Reading a minibinder interface on flavodoxin

The target is a flavodoxin from Bacteroidota, a small electron-carrying protein, and the binder is a helical minibinder of 80 residues.

Target sequence: MKKTGLFYSFNTHKTAQVAQKIKELWEGDIDEINVEKASDDQLMAYDNYIMGVPTWFDGELPNYWDELVPALEDMNFKGKTFAIFGNGDQKGYPENFGDGVGIMAEIVEKQGGKVIGYTEADDYEFESSRALRDGKFVGLLLDFENQARKNNSRIKNWVKQIANQMVS

Starting binder: QERRYLKDGVFKRLTKSQQAIFDEVAEEFGLSEEEKEKVEALVIEVLHELQSNEISQNMNKEEKIDIVRDIIEEFFEKNR

Structure prediction before any mutation:
Amino acid sequence: MKKTGLFYSFNTHKTAQVAQKIKELWEGDIDEINVEKASDDQLMAYDNYIMGVPTWFDGELPNYWDELVPALEDMNFKGKTFAIFGNGDQKGYPENFGDGVGIMAEIVEKQGGKVIGYTEADDYEFESSRALRDGKFVGLLLDFENQARKNNSRIKNWVKQIANQMVS
Amino acid sequence: QERRYLKDGVFKRLTKSQQAIFDEVAEEFGLSEEEKEKVEALVIEVLHELQSNEISQNMNKEEKIDIVRDIIEEFFEKNR
């Protein structure tokens, strides 16, 4: 049977709130993995991945993801799918909006993974983003600071979208 | 100098950007290698707390520098 893992930091507020909404909406089995404690075996154990990756500072991964990058870059993700979400601040960091999502997408793709869950970028106002490809985001970007009222509908639509795209 | 992450454990470290800032400020204050190790661990703990609260996502370079300086100054008050 195909396994789905939901990877995020359990110590976060905004990211964990989104992850809990995804779990509530998810119609199948899903395992929650705390990335701050994840082993290499857990990182390789799934067929479908949902990753919570906020943007830190001026366009960096949070430290708890950055610490895993060497391990991720040694893994083979062929045949696996990845759906990536992250919160950002399009007004406060207009040049780095959602960069964490883009950085993680590049890492898993370089290792043979397939990124799914592209979203439209036209309802946002920002200057640049590493998550932007051909006018779409490579994942779900959420903005609690400037667009919090849109979060629930964006999450609900995205969950439906990625569930249809995942390996079954 | 090894960190606990080197095997199967979960371990926190500074990112490249954070390390560059730490190294610059640590040299400014003339930290010994032993002091650098202790202060770096404190910086990591502070940054982990900030990331857990998701408060510092919009922090600029000057604010990052100020955090490191404050930690070093507090370290000196306790240890020098």
């Amino acid at each position: 049977m195909k396994k789905t893992g939901l990877f995020y930091s359990f110590n976060t507020h905004k990211t964990a709130q989104v992850a809990q909404k995804i779990k509530e909406l998810w119609e199948g089995d899903i395992d929650e993995i705390n990335v701050e404690k994840a082993s290499d075996d857990q990182l390789m154990a799934y067929d479908n991945y949902i990753m919570g990756v906020p943007t830190w500072f001026d366009g960096e991964l949070p430290n708890y993801w950055d610490e895993l990058v060497p391990a991720l870059e040694d893994m083979n993700f062929k045949g696996k799918t990845f759906a990536i979400f992250g919160n950002g601040d399009q007004k406060g960091y207009p040049e780095n909006f959602g960069d964490g999502v883009g950085i993680m997408a590049e890492i898993v793709e370089k290792q043979g993974g397939k990124v799914i869950g592209y979203t439209e970028a036209d309802d946002y106002e920002f200057e640049s983003s590493r998550a932007l490809r051909d006018g779409k985001f490579v994942g779900l970007l959420l903005d609690f600071e400037n667009q919090a009222r849109k979060n629930n509908s964006r999450i609900k639509n995205w969950v439906k979208q990625i569930a249809n795209q995942m390996v079954s | 100098q090894e960190r606990r992450y080197l095997k199967d454990g979960v371990f926190k470290r500074l990112t490249k950007s954070q390390q560059a800032i730490f190294d610059e400020v640590a040299e400014e204050f003339g930290l010994s290698e032993e002091e650098k190790e202790k202060v770096e661990a404190l910086v990591i703990e502070v940054l982990h707390e900030l990331q857990s609260n998701e408060i510092s996502q919009n922090m600029n370079k000057e604010e990052k520098i100020d955090i490191v300086r404050d930690i070093i100054e507090e370290f000196f008050e306790k240890n020098r």

The site on the target includes a polar stretch from N11 to T15, a loop bearing aromatic W56 and F57, a helix with N63 and E67, and nearby Y93. All structures and effects here are computed, and none has been confirmed by experiment. Each candidate is compared with the parent, the best design so far. Edits always refer to binder residues.

What does Y5→M/F11→Y/Q18→E/E27→D do to the starting design?

Result: A predicted loss. In the parent, binder Y5 rests on target L68, and binder Q18 touches target F57 and hydrogen-bonds to N63. The candidate has no reliable modelled placement, so the cause cannot be traced.

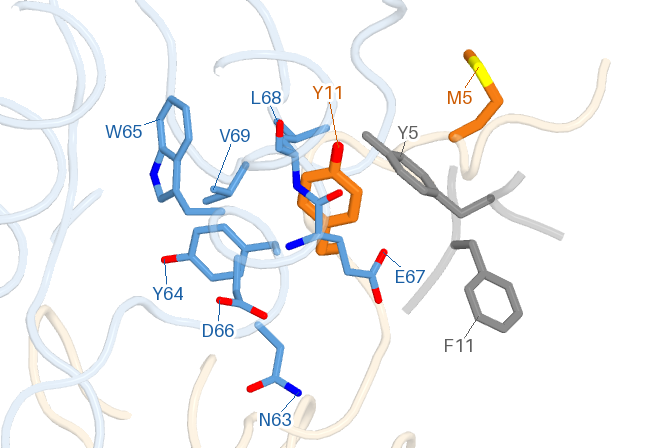
F11→Y and Y5→M overlaid on the parent's pose near target N63 to V69, with old side chains gray, new ones orange and target residues blue. Throughout, dashed lines are the polar contacts of just the one model drawn; only those that persist from model to model count as bonds in the text.

How does I44→L/N58→Q/M59→L/K64→Y fare?

Result: A large predicted gain, and this becomes the parent. Binder Q58, longer than asparagine, keeps target Y93 while reaching T55 and W56 and hydrogen-bonding to N96 and the F57 backbone. Binder L59 adds contact with target W56. Binder Y64 gives up a salt bridge to target D58 but stays against F57. Fuller coverage of the aromatic loop plausibly helps, though no edit is isolated.

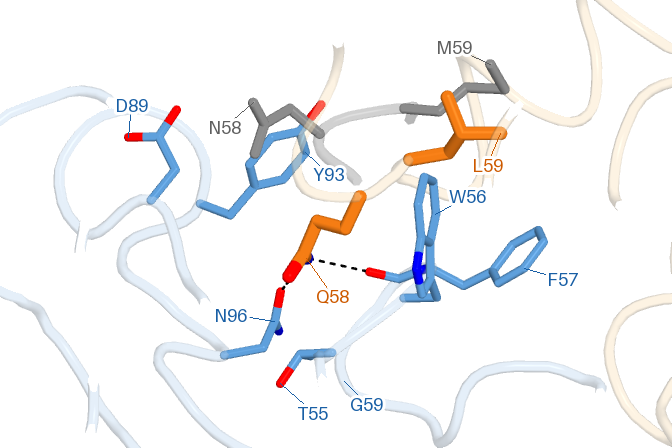
N58→Q and M59→L beside target T55, W56, F57, Y93 and N96.

What follows from K12→R/S17→T/S52→R/E63→Q?

Result: Predicted affinity falls sharply. At the end of helix 3, binder R52 loses the backbone hydrogen bond that serine made with target H13, perhaps because of its bulk. Binder Q63 loses the bond to target Y93, and binder R12 no longer packs against target E67.

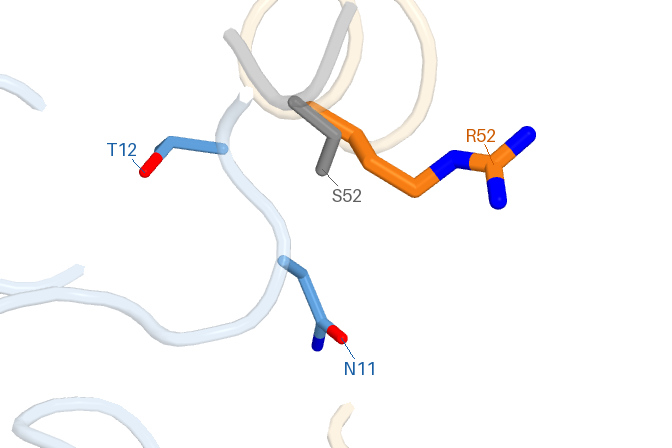
S52→R beside target N11 and T12.

What is the effect of D8→E/H48→N/E54→G/L59→I?

Result: The modelled interface deteriorates severely, leaving no dependable pose. In the parent, binder E54 hydrogen-bonds to the target backbone from H13 to T15, which glycine has no side chain to do. Binder H48, bonded to target E36, is also replaced, so the cause is uncertain.

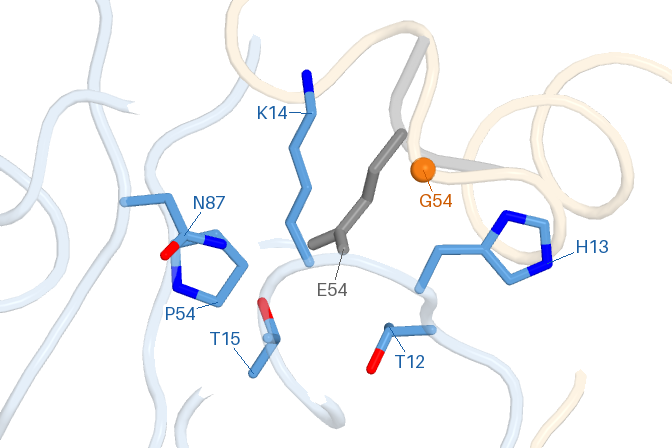
E54→G overlaid on the parent's pose near target T12 to T15.

How does Q18→E/V46→K/Q57→T/Q58→S compare?

Result: It is predicted to be very damaging. Binder S58 keeps target Y93 but loses T55, W56 and N96, suggesting that serine is too short here. Binder E18 loses contact with target F57, while binder T57 forms a hydrogen bond to target E145.

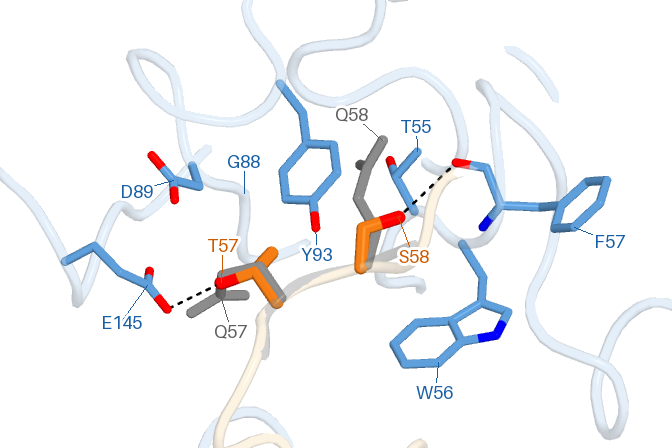
Q57→T and Q58→S among target T55, W56, Y93 and E145.

What happens with Q18→E/H48→L/S52→A/Q57→T?

Result: A large predicted loss. Leucine at binder position 48 cannot hydrogen-bond to target E36, and binder F11 leaves target N63 and Y64. Binder A52 preserves serine's contacts, so the missing histidine is a likelier cause.

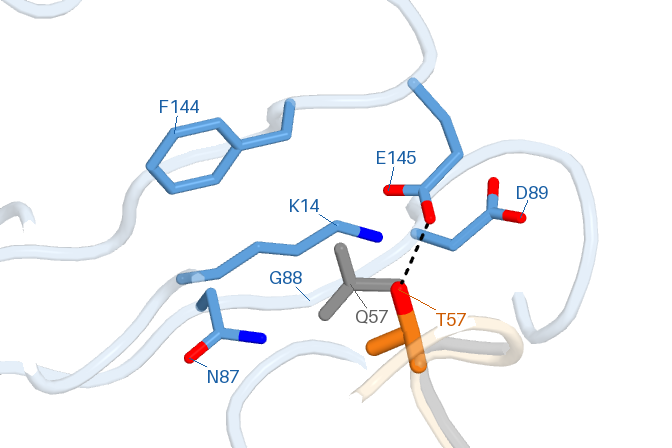
Q57→T near target G88, D89 and E145.

Where does S17→G/Q18→E/I21→V/Q57→T lead?

Result: The modelled interface improves, making this the new parent. In helix 2, binder G17 bonds to target E60 through its backbone, and binder V21 gains contact with target F57. Binder E18 holds target F57 and N63 despite the like charge of nearby E60, and binder T57 bonds to target E145. Binder Q58 loses its bonds to target F57 and N96. Q18→E and Q57→T also appear in losing candidates, so the smaller residues at 17 and 21 may help helix 2 settle.

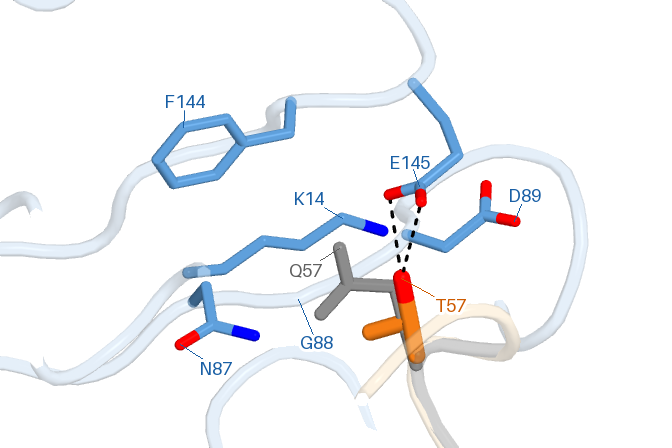
Q57→T beside target K14, G88, D89 and E145.

What does L6→N/T15→K/Q51→L/Y64→Q do?

Result: It is expected to reduce affinity, and the pose shifts. Binder K15 gains salt bridges to target E60 and D66. However, binder L51 lacks the amide with which glutamine bonded to both the side chain and backbone of target N63, a loss that may outweigh them.

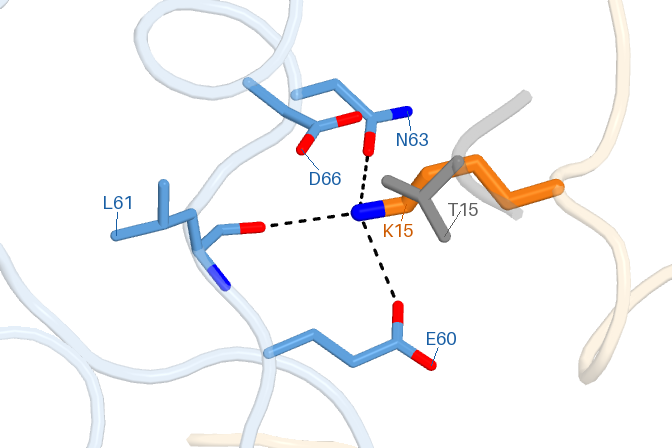
T15→K among target E60, L61, N63 and D66.

How does L6→E/E18→R/L47→H/K61→V turn out?

Result: Predicted affinity drops steeply. Binder R18 turns the like-charge pairing with target E60 into a salt bridge, and binder V61 still touches target F57. Binder G17 loses its bond to target E60, but the contacts do not explain so large a drop.

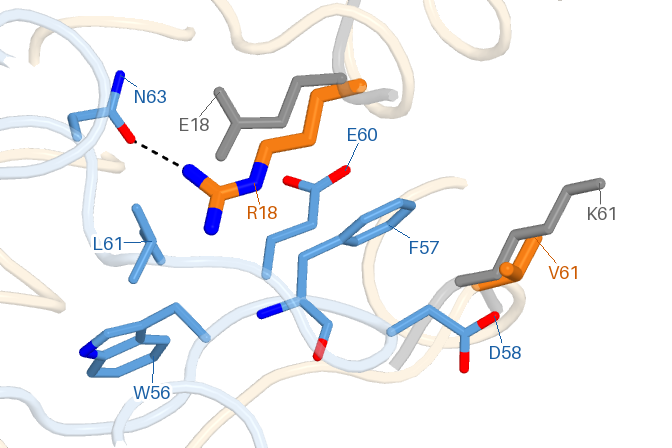
E18→R and K61→V near target F57, D58, E60 and N63.

What comes of K12→I/T15→K/L47→Q/Y64→F?

Result: A heavy predicted loss. Binder I12 loses lysine's hold on target E67, and binder G17 and E18 lose their bonds to target E60 and N63. Binder K15 again forms salt bridges to target E60 and D66, so added charge pairs evidently do not ensure a gain.

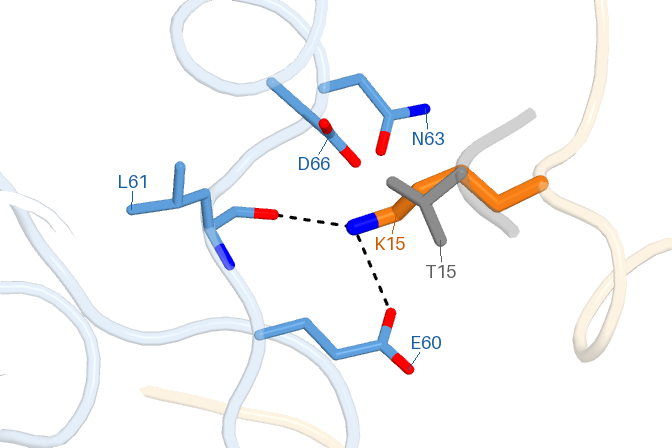
T15→K beside target E60, L61, N63 and D66.

How does the interface respond to R3→E/L47→F/L50→K/E54→D?

Result: The modelled interface deteriorates markedly. Binder D54 keeps the charge but loses the bond to the target H13 backbone, probably for lack of reach. Charged binder K50 only grazes target W56, where leucine packed, and the new contact of binder F47 with that ring appears not to compensate.

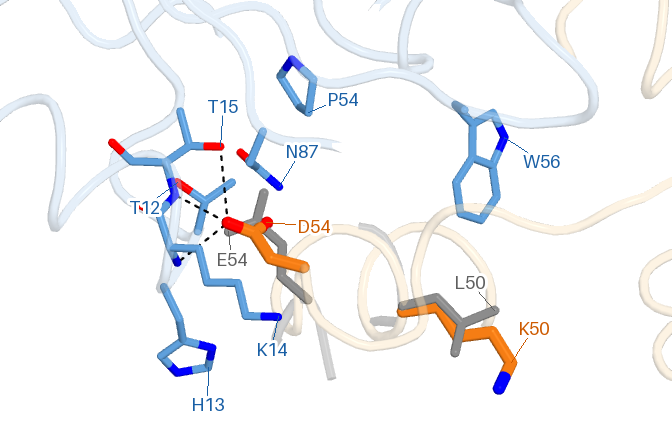
E54→D and L50→K near target T12 to T15 and W56.

What about R3→K/E18→N/L50→I/E54→K?

Result: The combination is expected to reduce affinity greatly. Binder K54 merely rests on target H13, with all of glutamate's hydrogen bonds gone. Backbone NH groups there likely favor an acceptor, which lysine's side chain is not. Binder N18 also loses target N63, while binder I50 stays on target W56.

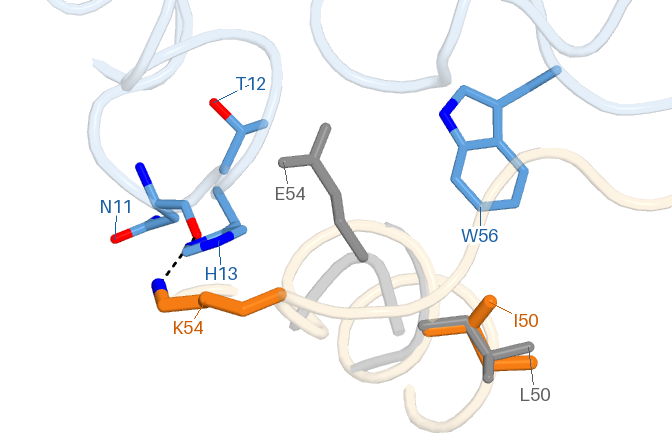
E54→K and L50→I near target N11 to H13 and W56, with the parent overlaid on the candidate's pose.

What is the outcome of E2→L/R3→E/S52→A/S56→P?

Result: The edits are predicted to be tolerated, with essentially no change, and the parent stays. Binder positions 2 and 3 make no lasting target contact, and 56 is peripheral. Binder A52 retains target N11 and the backbone bond to H13, suggesting that small size matters here more than a hydroxyl.

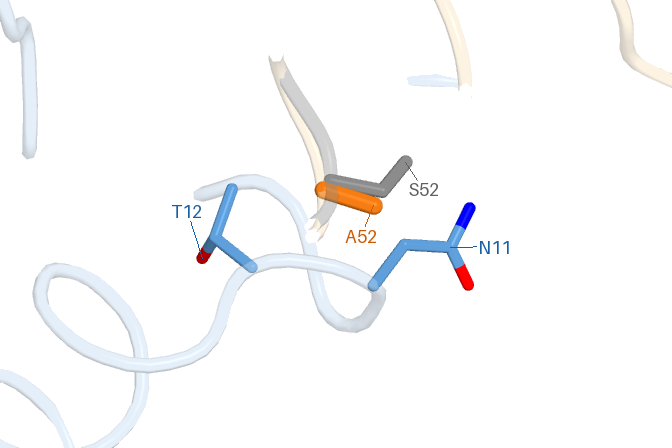
S52→A beside target N11 and T12.

How does R3→P/L6→I/H48→Q/T57→D perform?

Result: Predicted affinity falls a long way, and no trustworthy pose emerges. Binder H48, the partner of target E36, is replaced again. Aspartate at binder position 57 would also sit near target D89 and E145, so repulsion is possible.

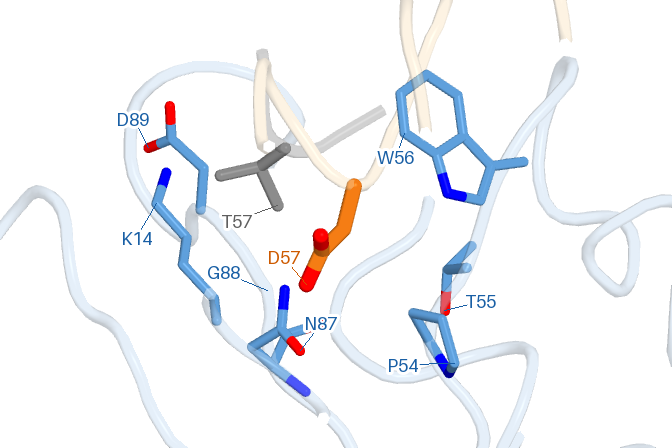
T57→D overlaid on the parent's pose near target K14, G88 and D89.

What does E18→D/L59→A/K61→R/E63→L change?

Result: It is predicted to be strongly damaging. Binder A59 loses target W56, binder L63 loses target Y93, and the shorter binder D18 loses target F57 and N63, bonding to W56 instead. A new salt bridge from binder R61 to target D58 apparently cannot offset these losses.

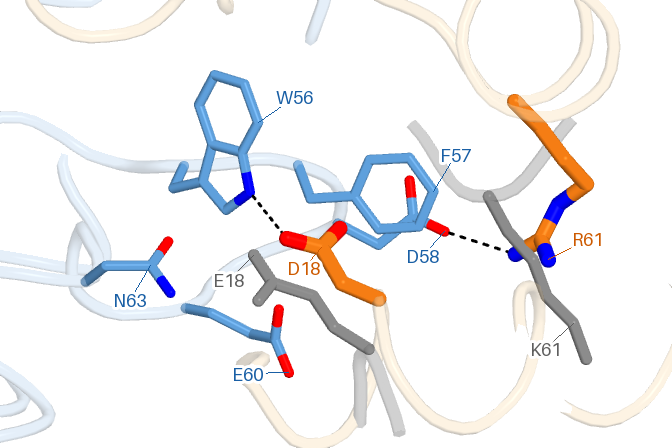
E18→D and K61→R near target W56, F57, D58 and E60.

What happens under R3→K/F11→M/I55→L/K61→F?

Result: A large predicted loss, with no credible placement on the target. In the parent, binder F11 lies against target N63 and Y64, and binder K61 against target F57. Either replacement might disturb packing, but their effects cannot be separated.

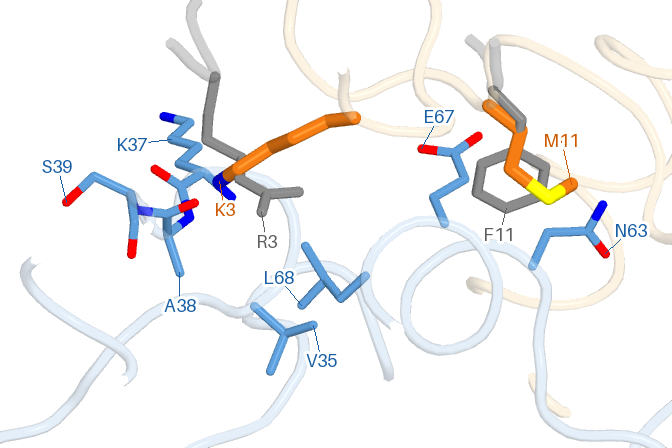
R3→K and F11→M overlaid on the parent's pose near target K37, N63 and E67.

How does R3→G/L6→Q/L47→T/Q51→M fare?

Result: The modelled interface deteriorates greatly. Binder M51 keeps target W56 but loses P62 and the bonds to N63, and binder K12 leaves target E67. As with leucine, a nonpolar side chain at 51 seems unable to replace the amide.

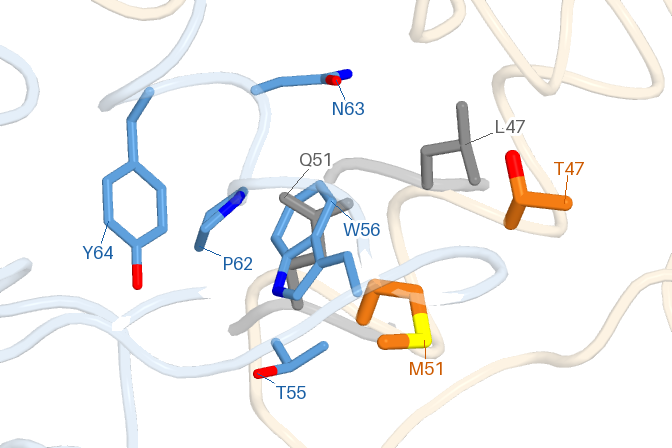
Q51→M and L47→T near target W56, P62 and N63.

The best design carries I44→L/N58→Q/M59→L/K64→Y and S17→G/Q18→E/I21→V/Q57→T, together a large predicted gain over the start, with a confidently modelled interface.

Final binder: QERRYLKDGVFKRLTKGEQAVFDEVAEEFGLSEEEKEKVEALVLEVLHELQSNEISTQLNKEEYIDIVRDIIEEFFEKNR

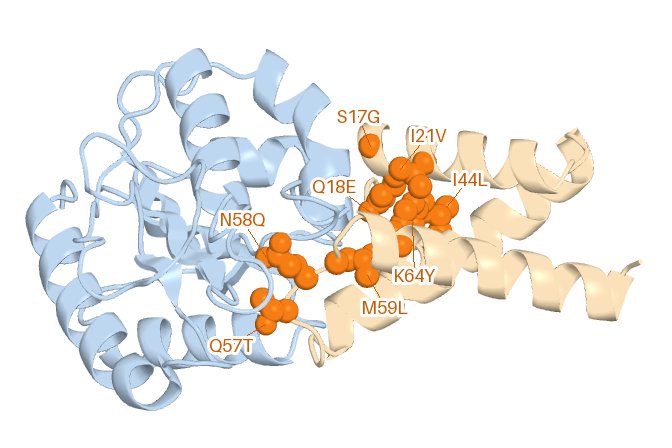
The final complex, with the target pale blue, the binder pale orange and side chains that differ from the start as orange spheres.

What does this target want from a binder? Since the edits come in groups, each preference is an inference. The predictions favor coverage of target W56 by binder L50, Q58 and L59, and of target F57 by binder E18, V21, K61 and Y64. Around that patch they favor polar side chains of the right reach: binder E54 for the target backbone from H13 to T15, Q51 and E18 for target N63, H48 for target E36, and Q58 and E63 for target Y93. Binder F11 and K12 support the contact with the target helix, and small residues suit binder positions 17 and 52.

The predictions disfavor shortening binder positions 54, 58 or 59, reversing the charge at 54, making 51 nonpolar, replacing H48, or putting bulk at 52. They also give no reason to trade established packing and hydrogen bonds for extra salt bridges.